Engineer: The target is a MarR family transcriptional regulator from Bacillales, possibly just one domain of it: MDEVKTQDRENTMREIYSILEGGLQREMHKAEYKLVSEWVSGFNLEERATVLNMLKELTNKHIRID

The starting design is an 83-residue minibinder: MSEFEEEIKGYSPEARRKVRKTRRFIRFLFRAYKKDGMSERSFRLFLDIIEEVGKFLLVRRGVSDKEADRVIRRLIREVRAEQ

This is the structural model for those sequences.
């Protein structure tokens, strides 16, 4: 596996976790990290990018409303 | 066998797998909300995420927009009733 692709995947996962923790307003539990990781790990690269954008929009929507 | 289970038997193995994983994630969210004190705001955020992402994943696996919406909303209702 290309080192750049591995790093890009890890950076994408960190961004997803960060967005979710922002919405939760707390750190995620270990079980939560595992479940999100398992759910997202089945996404291909394109799906991860799309999901990341969806998360950003939904998080911004919820922050503004509250 | 429920009508829902009959309906998804025609989905591809990949689409059925996404339905099962999404159901597990929904169960996790309800438990986190009820047992771990997840805020109502956070719970609503994750439900919105499931609706959008779950539909997206199913549509990419050949499920129509209407059917994907129906399936995801059905999963949420079923898990809510389990609680």
């Amino acid at each position: 596996m290309d080192e750049v692709k591995t790093q890009d995947r890890e950076n994408t996962m960190r961004e997803i976790y960060s967005i979710l923790e922002g919405g939760l307003q707390r750190e995620m539990h270990k079980a939560e990290y595992k479940l999100v990781s398992e759910w997202v790990s089945g996404f291909n690269l394109e799906e991860r990018a799309t999901v990341l954008n969806m998360l950003k929009e939904l998080t911004n929507k919820h922050i503004r409303i509250d | 066998m429920s009508e829902f289970e009959e309906e998804i038997k025609g989905y591809s193995p990949e689409a059925r797998r996404k339905v099962r994983k999404t159901r597990r994630f929904i169960r996790f969210l309800f438990r986190a909300y009820k047992k771990d004190g997840m805020s109502e705001r956070s719970f609503r955020l994750f439900l919105d995420i499931i609706e959008e992402v779950g539909k997206f994943l199913l549509v990419r696996r050949g499920v129509s927009d209407k059917e994907a919406d129906r399936v995801i909303r059905r999963l949420i209702r079923e898990v809510r009733a389990e609680q």

How does it sit on the target?

Analyst: It has no reliable placement, so there are no contacts to describe. All structures here are predicted, and the binding outcomes are computed from them, not measured. I mark target residues as such; all others belong to the binder.

Engineer: Is the interaction with the target likely to be reinforced by K21N/F28I, both in helix 2?

Analyst: Yes, likely reinforced, and this becomes the baseline. The binder now takes a defined position. N21 hydrogen-bonds to the backbone of target E38 and rests against target E38 and W39, while I28 meets target E32 and L35. Shorter side chains may let the helix approach more closely, but neither mutation can take the credit alone.

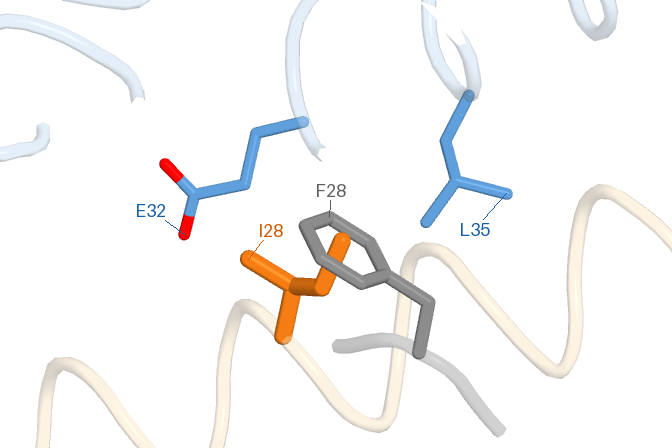
F28I beside target E32 and L35, with the old side chain gray, the new one orange and target residues blue. These views use one predicted model apiece and draw its polar contacts as dashes; the discussion ignores those that don't recur across predictions.

Engineer: Does L45M, in helix 3, make the association less stable?

Analyst: No, predicted stability is about the same, so the baseline stays. Leucine lies against target L58, T59 and H62; methionine keeps the last two and reaches target G23. One aliphatic side chain seems to serve about as well as the other.

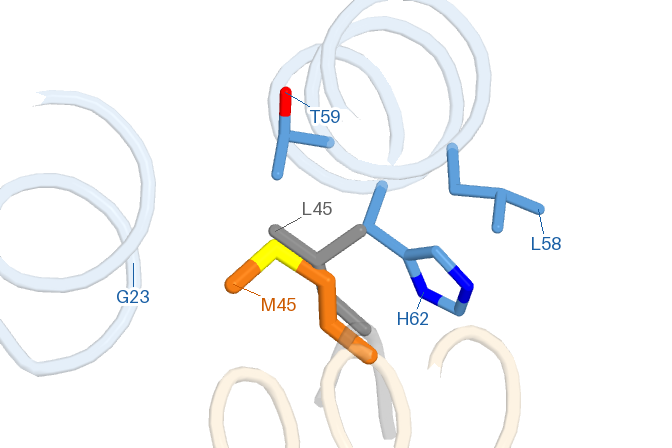
L45M with target G23, L58, T59 and H62.

Engineer: Is D36N/L45I/F46K/R61E tolerated without loss of affinity?

Analyst: No, predicted affinity falls sharply, and the variant, which has no dependable pose, is dropped. In the baseline, loop residue D36 forms a salt bridge with target R26. On helix 3, L45 touches target L58, T59 and H62, F46 meets target L20 and G23, and R61 pairs with target E47. Removing those charge pairs or putting lysine on a nonpolar patch could each do harm.

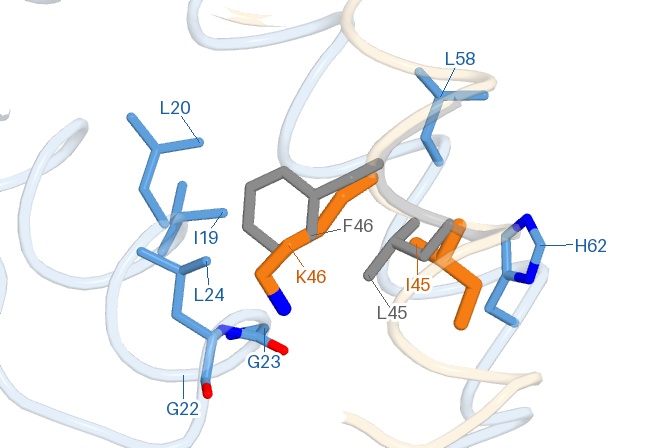
F46K and L45I laid onto the earlier pose, near target L20, G23, L58 and H62.

Engineer: True or false: L45F/G54A, in helix 3, would cost the binder some of its binding.

Analyst: False; it gains predicted binding, and both mutations carry forward. The pose shifts, with F45 against target L20, G23, L24 and T59, a largely nonpolar patch that plausibly suits a broad ring. G54 only grazes target W39, and A54 has no consistent partner. Elsewhere, K18 gains a salt bridge to target E47 and S42 a hydrogen bond to target R26, while hydrogen bonds from K18 and T22 to target W39 disappear.

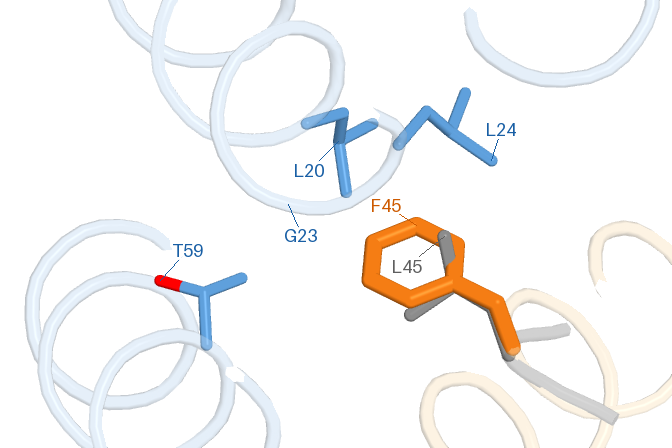
L45F, with the old binder laid onto the new pose, beside target L20, G23, L24 and T59.

Engineer: Does S39D/D48R/F56R/E67R improve complementarity at the interface?

Analyst: Yes, modelled binding improves, making this the baseline. On helix 3, F56 lies against target T50 and M54, whereas R56 lies along target M54 and L58 and forms a salt bridge with target E57. R48 reaches target I63, where aspartate has no steady contact. Arginine's long stem and charged tip may suit this mixed surface, though the trial isolates no mutation. Loop residue D39 just brushes target R26, and position 67 in helix 4 stays unengaged.

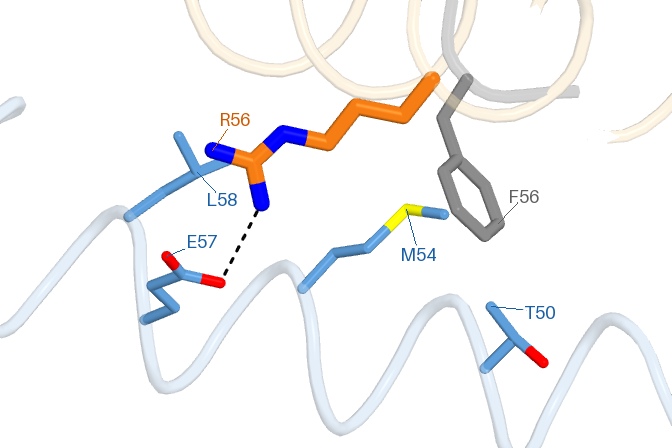
F56R with target T50, M54, E57 and L58.

Engineer: Verdict on F25A, in helix 2?

Analyst: Beneficial in the prediction, and it is kept. Phenylalanine contacts target E38 and W39, alanine only the latter. However, N21 gains a hydrogen bond to the backbone of target W39, and R24 gains one to the backbone of target E38. Removing the ring probably lets these neighbors settle against the target helix.

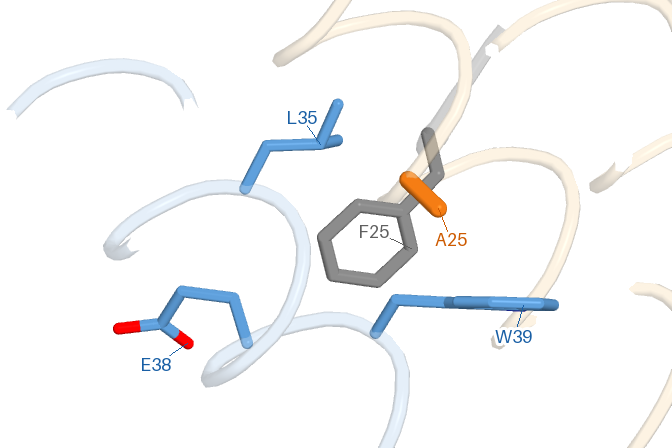
F25A with target L35, E38 and W39.

Engineer: Is the interaction likely to be reinforced by R61K/Q83F?

Analyst: No, likely left as is, and the baseline holds. Lysine in helix 3 gives up R61's salt bridge to target E47, which suggests that this pairing is dispensable. Neither glutamine nor phenylalanine at the binder's C-terminus engages the target.

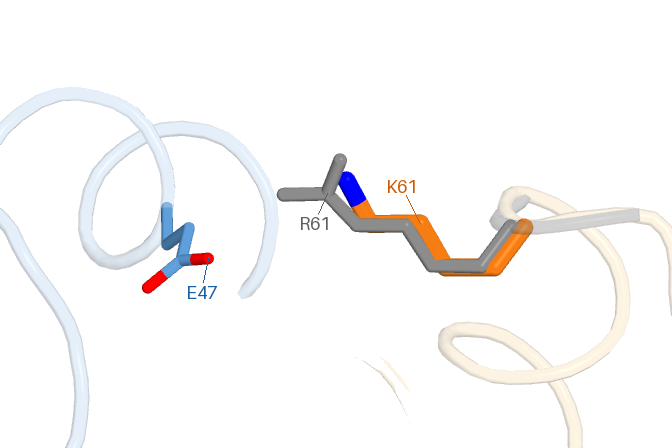
R61K with target E47.

Engineer: Does M38I/R44L make the association less stable?

Analyst: No, computed stability hardly moves, and neither mutation is adopted. Isoleucine at loop position 38 leans on target E32 just as methionine does. Position 44 in helix 3 has no lasting contact with either side chain, so there is apparently little to gain or lose.

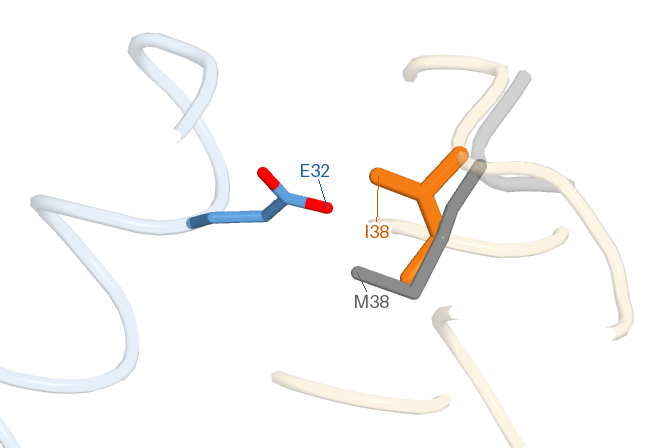
M38I with target E32.

Engineer: Is I50P/V53A tolerated without loss of affinity?

Analyst: No, a large loss is predicted, so the baseline stays. I50 and V53 both press on target W39, and V53 also meets target V51; the variant cannot be placed reliably. Proline probably disrupts helix 3, and alanine offers less nonpolar surface, but their effects can't be separated.

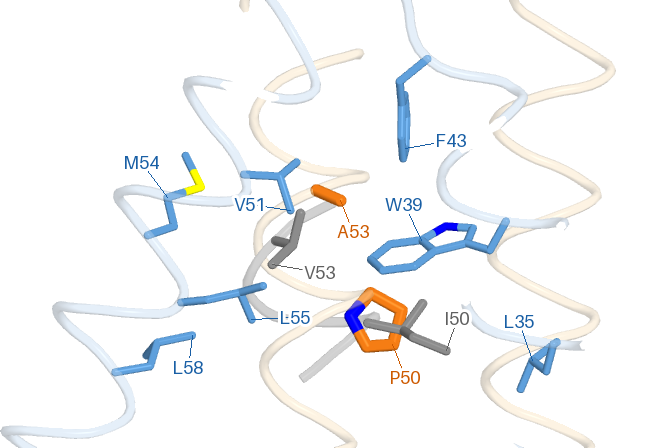
V53A and I50P amid target residues including L35, W39, F43 and V51.

Engineer: True or false: E14S/S42A would cost the binder some of its binding.

Analyst: False; predicted binding is retained, with no change of baseline. In helix 3, S42's hydrogen bond to target R26 gives way to glancing contacts with target L24, R26 and E32, so that bond appears nonessential. In helix 2, E14 has no regular partner and S14 merely skims target E47.

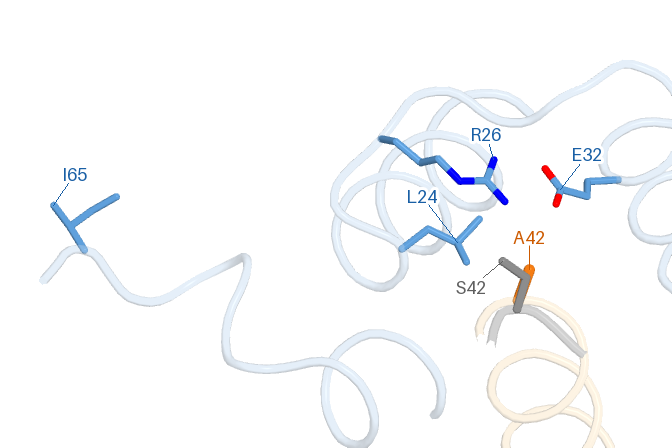
S42A with target L24, R26, E32 and I65.

Engineer: Does L29I/F45H/R48N/R61N improve complementarity?

Analyst: No, modelled binding worsens greatly, leaving no trustworthy pose, and the set is discarded. In the baseline, L29 in helix 2 touches target L35. On helix 3, F45 covers target L20, G23, L24, T59 and I63, R48 also meets target I63, and R61 pairs with target E47. A more polar histidine on F45's patch is a plausible cause, though the other mutations may contribute.

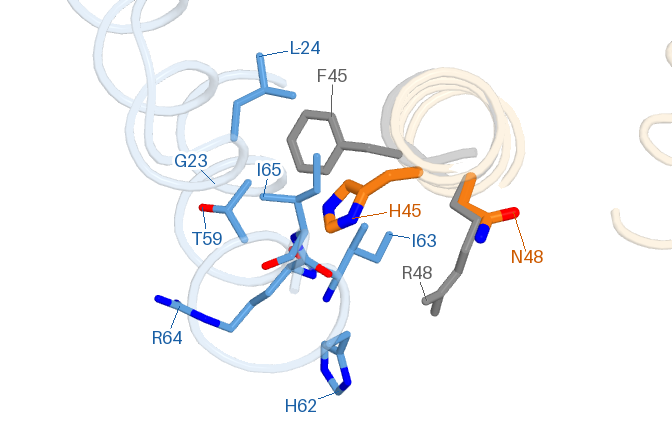
F45H and R48N laid onto the earlier pose, near target G23, L24, T59 and I63.

Engineer: Verdict on R24N/R41W/F45L/R61A?

Analyst: Strongly detrimental in the prediction, so it is not kept. In helix 2, R24's salt bridge and backbone hydrogen bond to target E38 dwindle to a faint touch with asparagine. In helix 3, W41 loses R41's contacts with target I65 and D66, L45 reaches only target L24 and H62, and A61 cannot pair with target E47. The damage may be spread over several sites.

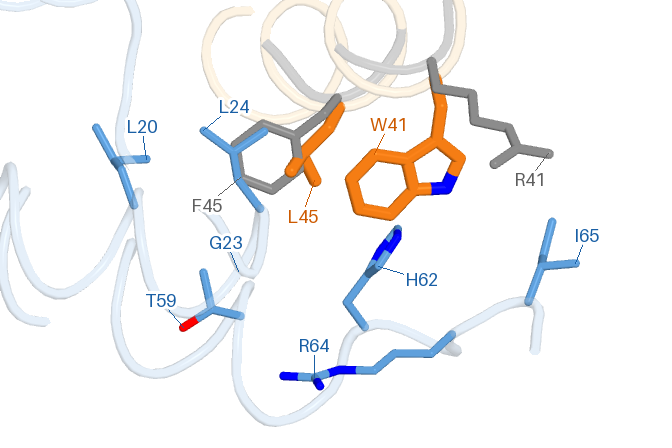
F45L and R41W near target residues including L20, L24, H62 and I65.

Engineer: Is the interaction likely to be reinforced by F45L alone?

Analyst: No, likely undermined, and severely, so F45 stays. Leucine leaves the ring's whole patch and touches only target I65. R41 also loses target I65, and R48 loses target I63. This trial isolates position 45: although earlier designs dock with leucine there, the present pose seems to depend on phenylalanine anchoring this end of helix 3.

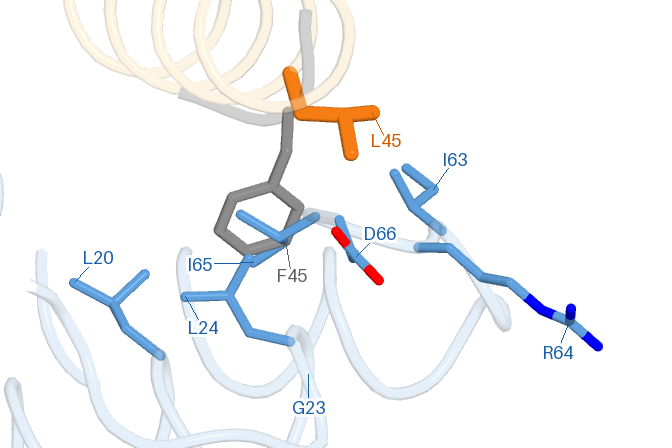
F45L near target residues including L20, G23, L24, I63 and I65.

Engineer: Does N21T/F46Y/I49M/L57Q make the association less stable?

Analyst: Yes, it is predicted to be less stable, and the baseline stands. T21 in helix 2 lacks N21's hydrogen bond to the backbone of target W39. In helix 3, Q57 only grazes target F43, V51 and M54, which leucine sits firmly against, and M49 trades target W39 for target L20 and L58. Y46 keeps most of phenylalanine's contacts and adds a hydrogen bond to target E32, while R17 gains a salt bridge to target E47. The new polar contacts apparently fail to offset the losses.

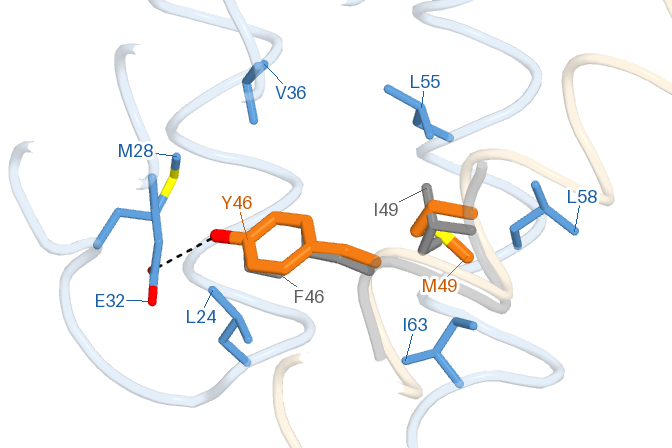
F46Y and I49M near target residues including L24, E32, L55, L58 and I63.

Engineer: Is R61K by itself tolerated without loss of affinity?

Analyst: Yes, with predicted affinity essentially unchanged; the baseline keeps arginine. The salt bridge from helix 3 to target E47 again disappears, as does N21's contact with target G42. With no second mutation involved, this is firmer evidence that the bridge adds little.

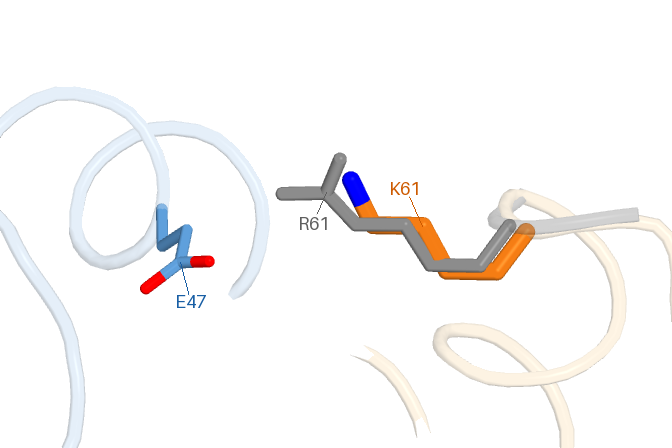
R61K beside target E47.

Engineer: True or false: I28V/L29E/F46Y/E52P would cost the binder some of its binding.

Analyst: True, much of the predicted binding is lost, along with any clear pose, so nothing carries forward. In the baseline, I28 and L29 on helix 2 and F46 on helix 3 all meet target L35, while E52 lies along target L58 and I63. Glutamate at 29 would bring charge to a nonpolar cluster, and proline at 52 could distort helix 3. Both are suspects, but neither is tried alone.

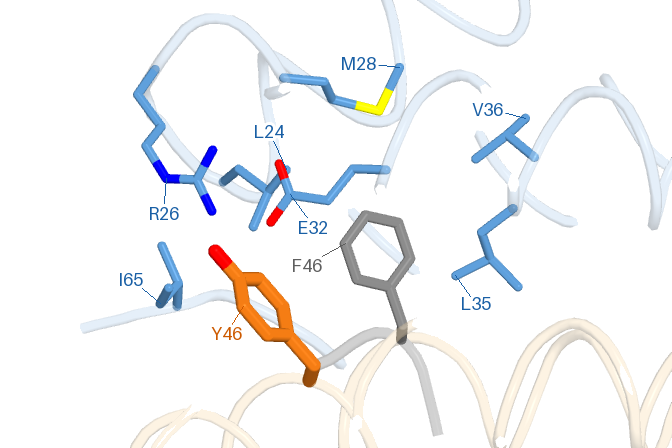
F46Y laid onto the earlier pose, near target L24, M28, E32 and L35.

Engineer: Does E7M/Y11W/M38I/R60L improve complementarity?

Analyst: No, expected binding is about the same, and the baseline is retained. Position 7 in helix 1 and loop position 11 make no stable contact before or after. I38 preserves the contact with target E32. In helix 3, R60 rests on target T50, whereas L60 only brushes target T50 and M54, suggesting that this contact matters little.

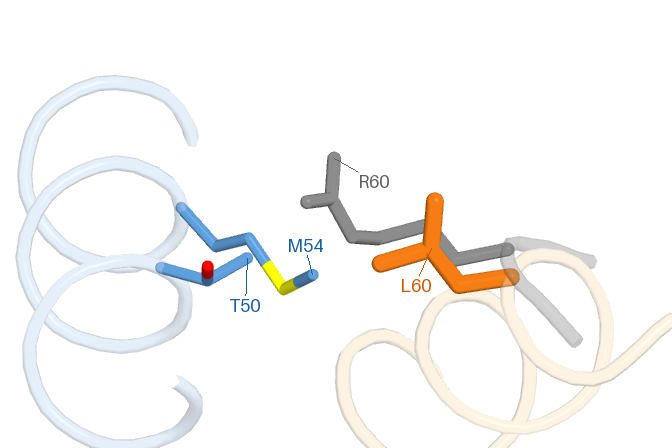
R60L with target T50 and M54.

Engineer: Which design comes out best overall?

Analyst: The one carrying K21N/F25A/F28I/S39D/L45F/D48R/G54A/F56R/E67R. It is predicted to bind far better than the start, with a confidently modelled interface. Its sequence is: MSEFEEEIKGYSPEARRKVRNTRRAIRILFRAYKKDGMDERSFRFFLRIIEEVAKRLLVRRGVSDKRADRVIRRLIREVRAEQ

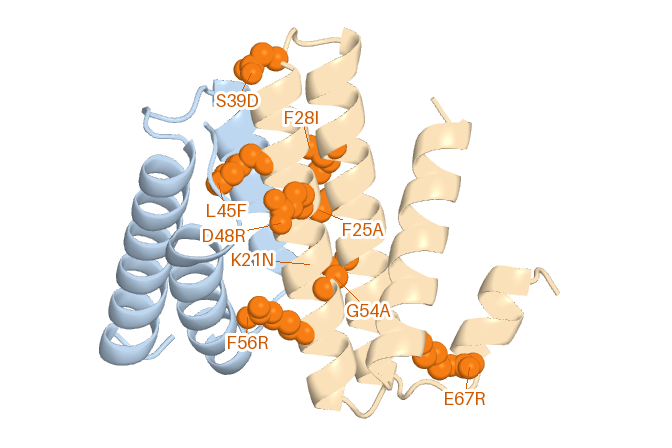
The whole final complex, with the target pale blue, the binder pale orange and side chains that differ from the start as orange spheres.

Engineer: What does this target want from a binder?

Analyst: The predictions favor a nonpolar face on helix 3, supported by helix 2. The clearest preference is phenylalanine at 45, against target L20, G23, L24, T59 and I63. F46, I49, I50, V53 and L57 extend that face over target L35, W39, V51, M54 and L55, and I28 and L29 join in around target L35, though the evidence for these comes from combined mutations.

On helix 2, the predictions favor a small alanine at 25, with N21 and R24 hydrogen-bonding to the target backbone. Long arginines at 48 and 56 appear to suit target I63 and the surface around target E57, respectively. The polar contacts of S42 and R61 seem optional.

The predictions argue against leucine at 45 in this pose and against a bulky ring at 25. With less certainty, they also disfavor proline within helix 3 and charged or polar replacements on the nonpolar face.